# Designing a minibinder against SsrA-binding protein

A tryptophan on a β-strand is the most distinctive residue of this site on SsrA-binding protein, the partner of tmRNA in rescuing stalled bacterial ribosomes. Around it lie further strands, loops and a helix carrying lysine and arginine. The binder is a 76-residue miniprotein. All structures and binding effects described here are computed, and only experiments could confirm them.

Target sequence: MSKKNSKNKAGSNTIALNRSARHEYFIEEKIEAGLSLQGWEVKSLRAGKANISEAYVIFRDGEAYLFGSSFLPLQAASSHVVCDPTRTRKLLLSRRELDKLESLIARQGYTVVPLALYWKQCWVKVEIGLVKGKKEHDKREDTKAREWDREKARIMKNKHRG

Starting binder sequence: GLEDLSPEMQEYVYEAIAVVEEEFGEVDEYYVLKDGDDAYVLVPNHNALMLVDEDGEPSGAEVSKELAEELLEELQ

Folding the sequences together gives this model.
């Protein structure tokens, strides 16, 4: 038997990533949450039409919401439903998780952002991160370190091996 | 409802219900919401919404009680 047909690559289950989050924040904790979706939104995510890079989590009346995520409606959804691409969407977390996150956000410097949107089997999930912003000086040092690492690799090895 | 769907789509709805049962347990009631060529299966006691389309592969999400109530009102 020549090869497997399983979907065991991490990228094959990913719908969207917040790629800038790792550069902008120290990530203290990651939590998996459900996301309450309308039918057209499930269809959009199945097509990979989502962007979470400008999204963040807000707390209102003891609940958590994903604010600023953008799901592009597919054409077939327009006849029956108003499809707001940036609808505020409820996150589904345990009461213990909600209480913990609200407590930590009340402190200065913490926020909650989406890190990844993905399929867990056939179910939509979002990984949210409890994060703390990097100082402007620290972000510049991280950028310089990465640029220096790339430049060292080019200077020291003029032949490719990767 | 279910009877408004083609026989092929009805079979896909039953497959989606089986997926919900495997993940969350016995399904006591469900509601079918037709949307053009697609169908959505709402299972309120498990807070689940499944998309069923021509591809036959179910895709699902959880729903809040508020959203489930809104979807149920559309049935009438």
């Amino acid at each position: 038997m020549s090869k497997k047909n399983s979907k065991n690559k991490a990228g094959s289950n990913t719908i969207a990533l917040n790629r800038s989050a790792r550069h902008e924040y120290f990530i203290e904790e990651k939590i998996e949450a459900g996301l309450s979706l309308q039918g057209w939104e499930v269809k959009s995510l199945r097509a990979g039409k989502a962007n979470i890079s400008e999204a963040y989590v807000i707390f209102r009346d003891g609940e958590a919401y994903l604010f600023g995520s953008s799901f592009l409606p597919l054409q077939a959804a327009s006849s029956h439903v108003v499809c707001d691409p940036t609808r505020t969407r409820k996150l589904l977390l345990s009461r213990r998780e909600l209480d913990k996150l609200e407590s930590l956000i009340a402190r200065q410097g913490y926020t909650v952002v989406p890190l990844a949107l993905y399929w867990k089997q056939c179910w939509v999930k979002v990984e949210i991160g409890l994060v703390k912003g990097k100082k402007e000086h620290d972000k510049r040092e991280d950028t310089k370190a990465r640029e220096w690492d790339r430049e060292k690799a080019r200077i020291m090895k003029n032949k490719h091996r990767g | 409802g279910l009877e408004d769907l083609s026989p092929e789509m009805q079979e896909y709805v039953y497959e989606a219900i089986a997926v919900v049962e495997e993940e969350f347990g016995e399904v006591d009631e469900y509601y079918v919401l037709k949307d053009g060529d697609d169908a959505y299966v709402l299972v309120p006691n498990h807070n689940a919404l499944m998309l069923v389309d021509e591809d036959g592969e179910p895709s699902g999400a959880e729903v809040s009680k508020e959203l489930a109530e809104e979807l149920l009102e559309e049935l009438q």

The tryptophan is target W123, and the helix contributes G39, V42, K43 and R46. Each step makes one mutation in the template, meaning the best design so far, and is judged against it.

## Step 1: V63I

Binder V63 lies in a loop, where it only grazes target S36, L37 and L92. Isoleucine keeps the β-branched shape and adds one carbon.

The mutation is predicted to stabilize the complex greatly, and it enters the template. I63 touches the same residues just as lightly, so the contacts do not explain the size of the gain. The longer side chain may fill space beside the leucines or steady the binder's loop.

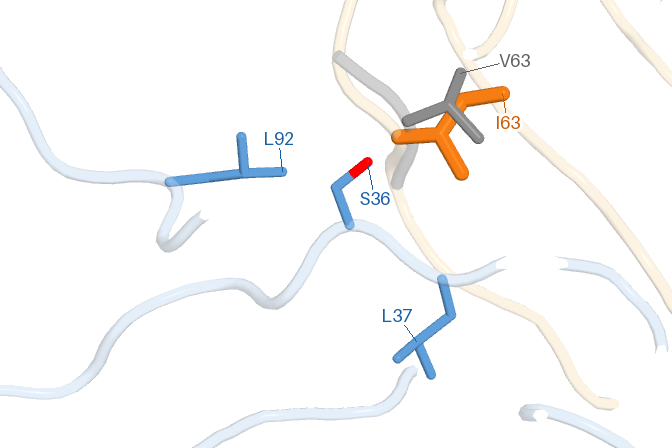
Binder mutation V63I beside target S36, L37 and L92, with the old side chain in gray, the new one in orange and target residues in blue. These views use one predicted model apiece and draw its polar contacts as dashes; a bond that most other predictions lack is treated as absent in the text.

## Step 2: P58I

Binder P58, in strand 4, makes only glancing contact with target C122. Isoleucine replaces its ring with a branched side chain and frees the backbone NH.

Predicted affinity is higher, and I58 is carried forward. It brushes target R46 as well as C122. Binder L51 gains a backbone hydrogen bond to R46, while E57 and Y40 settle against R46 and K43, respectively. Binder D55 loses its salt bridge to R46, and V19 leaves C122. Isoleucine suits strands better than proline does, which may let this region sit more favorably against the target.

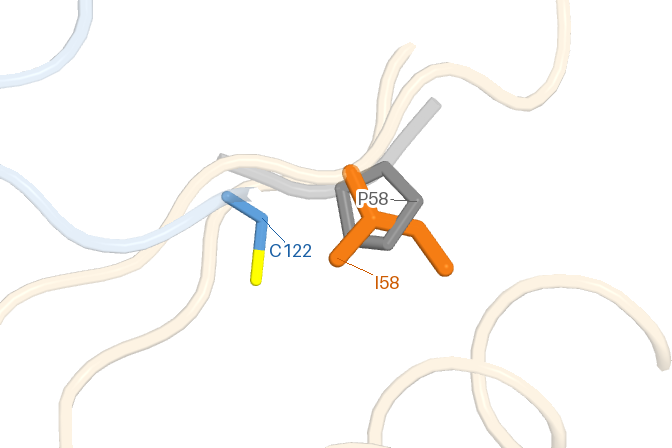
Binder mutation P58I beside target C122.

## Step 3: L67E

Binder L67, in helix 2, rests against target L37 and Q38. Glutamate puts a negative charge in its place.

The result is a large predicted loss, so leucine stays. E67 still touches Q38 and forms a salt bridge with target R87, but it gives up L37. The binder also loses the S64 side-chain hydrogen bond to S36, the E66 salt bridge to K90 and the S59 packing against R46. The new ion pair, along with a backbone bond gained between binder E62 and L37, apparently cannot compensate.

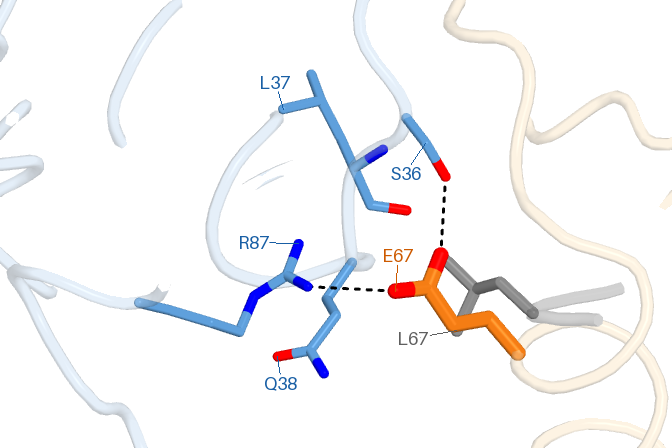
Binder mutation L67E with target S36, L37, Q38 and R87.

## Step 4: S64P

Binder S64, in the loop before helix 2, hydrogen-bonds to target S36 through both backbone and side chain. Proline has neither a backbone NH nor a hydroxyl.

The modelled interaction gets much weaker, and the template keeps serine. P64 merely leans on S36, and the salt bridge from binder E66 to target K90 disappears, although binder V19 regains C122. The serine's hydrogen bonds probably hold both the loop and the following helix in position.

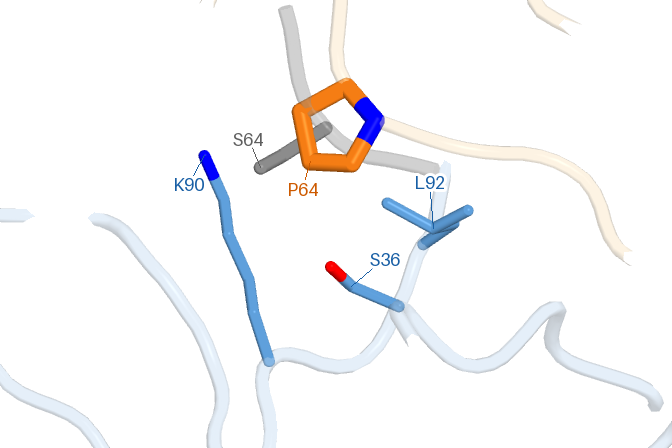
Binder mutation S64P with target S36, K90 and L92.

## Step 5: F24Y

Binder F24, in helix 1, lies against target W123. Tyrosine adds a hydroxyl to its ring.

This is predicted to destabilize the complex and is not kept. Y24 still meets W123, so the contacts offer no clear cause. The hydroxyl gains no bond to the target and may be costly to accommodate in nonpolar surroundings.

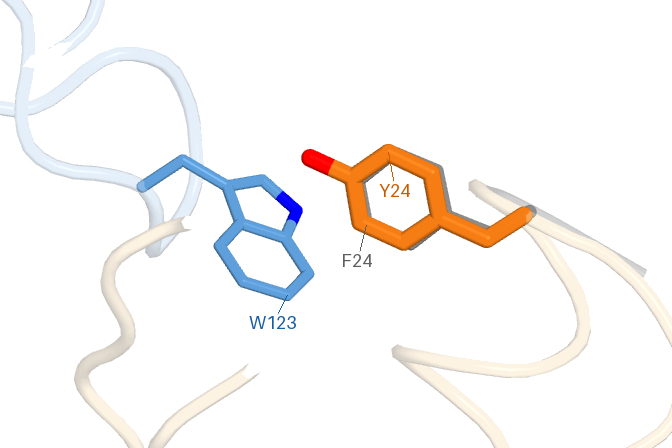
Binder mutation F24Y beside target W123.

## Step 6: E57Y

Binder E57, in strand 4, engages target R46 through a salt bridge, a backbone hydrogen bond and side-chain packing. Tyrosine exchanges the charge for an aromatic ring.

Predicted affinity is lower, and E57 remains. Y57 retains only the packing, and binder L51 and S59 also lose their hydrogen bonds to R46. The glutamate may help hold this flexible arginine where several binder groups can reach it.

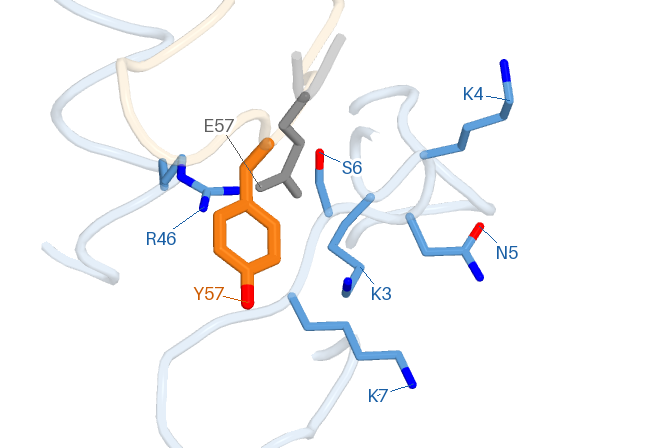
Binder mutation E57Y with target R46 and the stretch from K3 to K7.

## Step 7: D38Q

Binder D38, in strand 2, sits against target K43 and forms a salt bridge with it. Glutamine is longer and neutral.

The mutation is predicted to be highly damaging and is discarded. Q38 of the binder hydrogen-bonds to K43, as does binder Y40, but the salt bridge and the close packing at this position are gone. Neutral hydrogen bonds seem a poor substitute for a carboxylate next to this lysine.

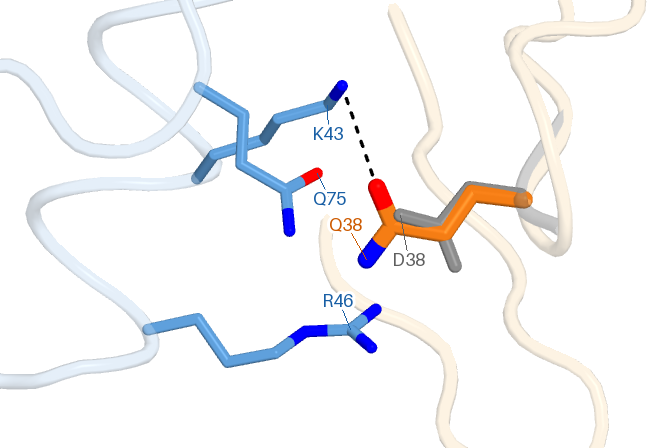
Binder mutation D38Q with target K43, R46 and Q75.

## Step 8: M50V

Binder M50, in strand 3, is another neighbor of target W123. Valine is also nonpolar, but shorter and branched.

The change is predicted to be tolerated, with no clear gain or loss, so the template keeps methionine. V50 maintains the contact with W123. Methionine's extra reach appears unnecessary on this side of the tryptophan.

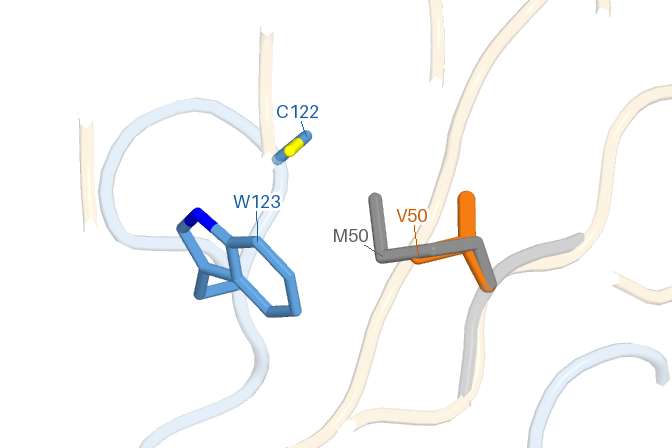
Binder mutation M50V with target C122 and W123.

## Step 9: F24I

Binder F24, the phenyl ring against target W123, now becomes an aliphatic isoleucine.

The complex is predicted to be strongly destabilized, and F24 stays. I24 still reaches W123, but binder V19 and E23 no longer nestle against it, and E23 hydrogen-bonds to it instead. Since tyrosine costs less than isoleucine, a flat ring probably helps arrange helix 1 around the tryptophan, and a ring without a hydroxyl fits best.

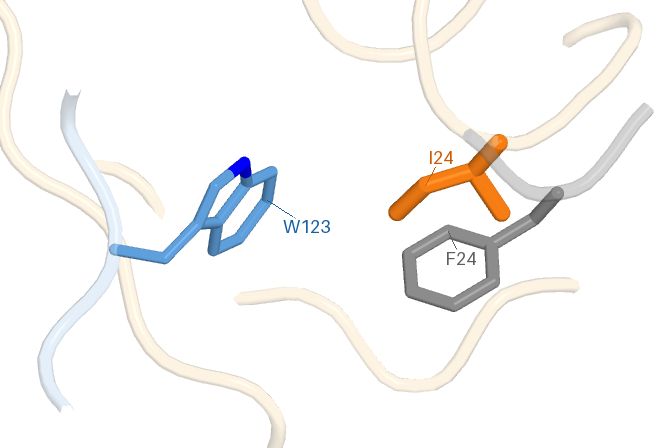
Binder mutation F24I beside target W123.

## Step 10: L67I

Binder L67, which contacts target L37 and Q38, is replaced by its isomer. Isoleucine has the same size but branches closer to the backbone.

Predicted affinity is far lower, so leucine is retained. I67 touches target S36 in place of L37 and Q38, and binder E66 loses its salt bridge to K90. Glutamate at position 67 also loses L37 and that bridge. Nonpolar character alone therefore seems insufficient: leucine's shape probably provides the reach to L37 and seats helix 2.

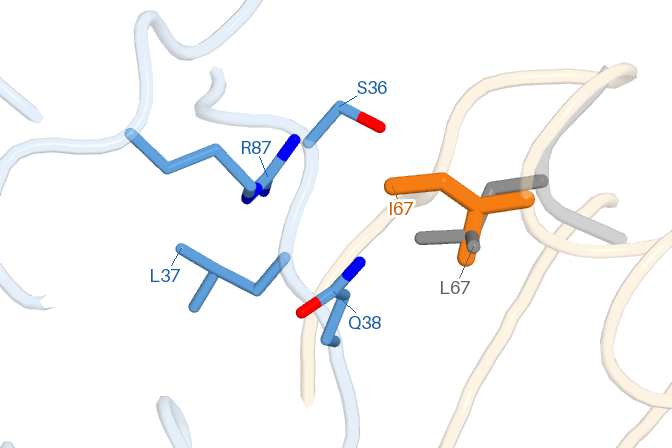
Binder mutation L67I with target S36, L37, Q38 and R87.

## Step 11: I63V

Binder I63 lightly touches target S36, L37 and L92. Valine restores the starting residue, this time with I58 present.

The modelled interaction gets weaker, and I63 stays. V63 has the same faint contacts, while farther away binder V19 loses W123 and E57 no longer lies against R46. The comparison agrees in direction with step 1, though the local contacts again leave the preference unexplained.

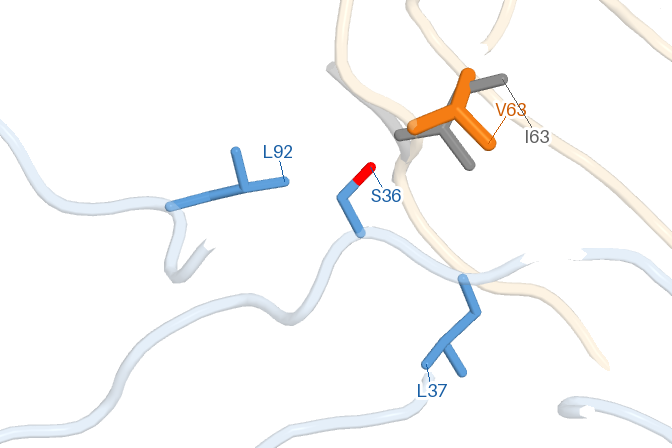
Binder mutation I63V with target S36, L37 and L92.

## Step 12: L51S

Binder L51, in strand 3, lies across target V42, K43 and R46, and its backbone hydrogen-bonds to R46. Serine is much smaller and polar.

A large predicted loss follows, and the mutation is dropped. S51 touches V42 and hydrogen-bonds to R46, but it no longer covers K43 or R46. Binder S59 also loses its packing against R46. Lysine and arginine have long hydrocarbon stems, and leucine likely contributes by burying these together with V42.

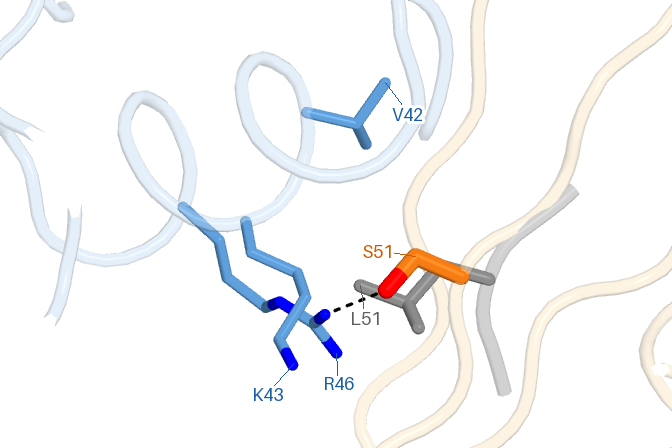
Binder mutation L51S with target V42, K43 and R46.

## Step 13: S59E

Binder S59, in strand 4, hydrogen-bonds to target R46 and fits against both R46 and W119. Glutamate brings more length and a negative charge.

The mutation is predicted to destabilize the complex, so serine remains. E59 keeps both packing contacts and forms salt bridges with target K9 and R46, while binder E57 loses its packing against R46. Binder D53 and E57 already supply negative charge in this area, so another carboxylate may crowd or repel them.

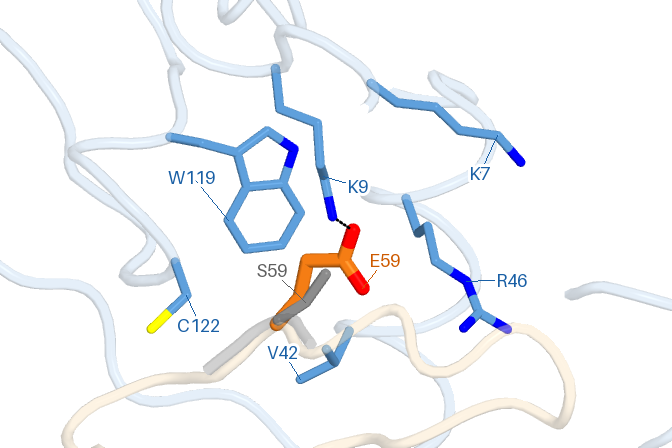
Binder mutation S59E with target K7, K9, V42, R46, W119 and C122.

## Step 14: G60K

Binder G60 pairs strand 4 with the target through backbone hydrogen bonds to C122 and V124. Lysine introduces a long, charged side chain where there was none.

The change is predicted to be severely damaging, and G60 is kept. The model cannot place this variant on the target reliably, so no new contacts can be described. The close approach of the backbones may leave no room for lysine, although its charge could also be unfavorable at this basic site.

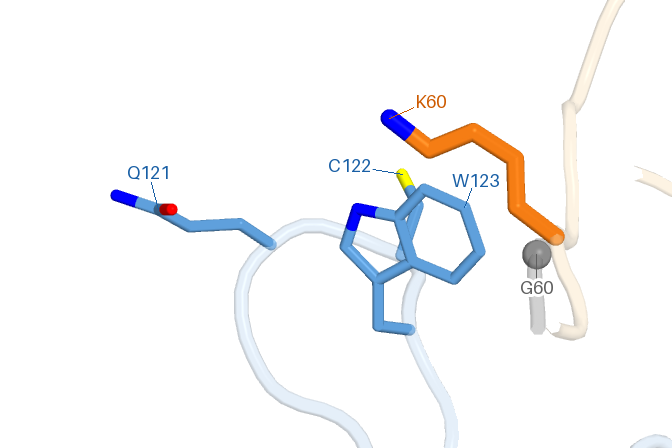
Binder mutation G60K with target Q121, C122 and W123.

## Step 15: D55E

Binder D55 sits in a loop and has had no persistent target contact since step 2. Glutamate extends it by one methylene.

Predicted affinity is essentially unchanged, and the template keeps aspartate. E55 finds no steady partner either. The position probably faces mostly solvent, where either acid serves equally well.

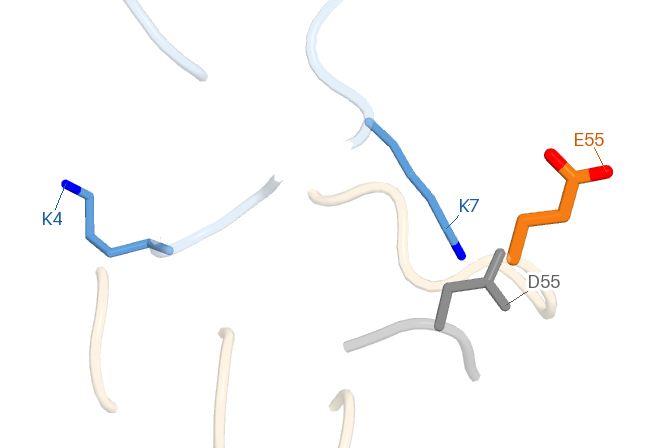
Binder mutation D55E with target K4 and K7.

## Step 16: Y40V

Binder Y40, in strand 2, lies against target G39 and K43 and hydrogen-bonds to the backbone of G39. Valine removes both the ring and the hydroxyl.

The mutation is predicted to be advantageous and joins the template. V40 only skims G39, but binder L49 now rests against target Q38 and G39, and I63 closes on S36. Binder V19 loses W123. Removing the bulky ring may let neighboring residues approach more closely, outweighing the lost hydrogen bond.

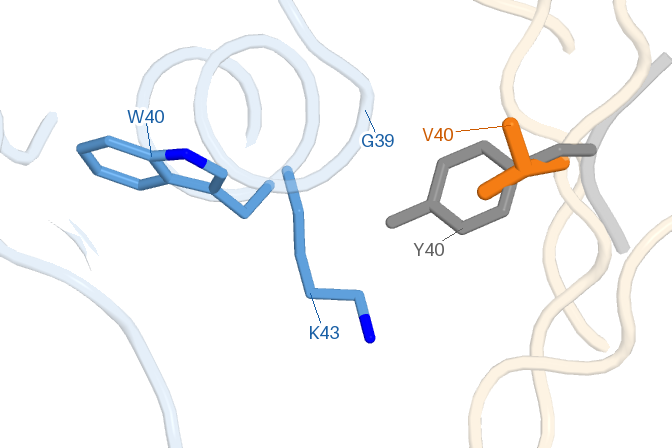
Binder mutation Y40V with target G39, W40 and K43.

## The design with V63I, P58I and Y40V

The best design carries these three mutations. It is predicted to form a much more stable complex than the starting binder, and its interface is modelled with confidence.

Final binder sequence: GLEDLSPEMQEYVYEAIAVVEEEFGEVDEYYVLKDGDDAVVLVPNHNALMLVDEDGEISGAEISKELAEELLEELQ

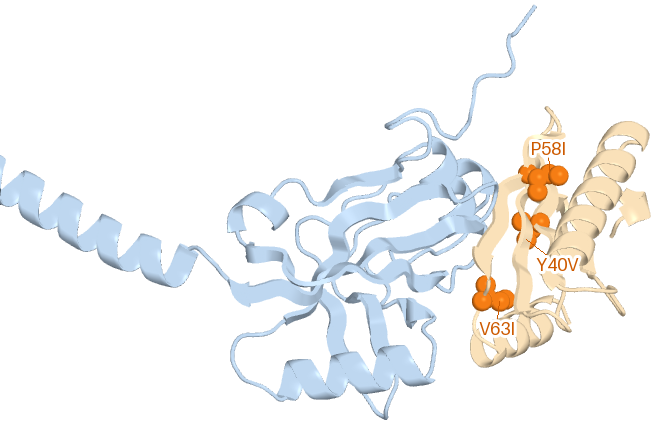
The whole final complex, with the target in pale blue, the binder in pale orange and the side chains that differ from the start as orange spheres.

## What this target wants from a binder

Around target W123, the predictions favor a nonpolar cradle with phenylalanine at binder position 24, while position 50 accepts methionine or valine. Beside it, they favor glycine at 60, whose backbone pairs with target C122 and V124.

At the target's helix, the predictions favor binder L51 across V42, K43 and R46, with well-placed acids nearby. Binder D38 pairs with K43, joined by D35 in the final model, and D53 pairs with R46. Glutamate is preferred to tyrosine at 57, although its contacts do not persist in the final model, and serine is preferred to glutamate at 59.

Along target S36 to Q38, the favored binder residues are a hydrogen-bonding serine at 64 and leucine at 67, which appear to position E66 against target K90. At the lightly contacting positions, the predictions favor isoleucine at 58 and 63 and valine at 40.

They argue against lysine at 60, proline at 64, neutralizing D38, shrinking L51 to serine and reshaping F24 or L67. They also caution against judging a mutation by its new salt bridges, since glutamate at either 59 or 67 gains such pairing yet lowers predicted affinity.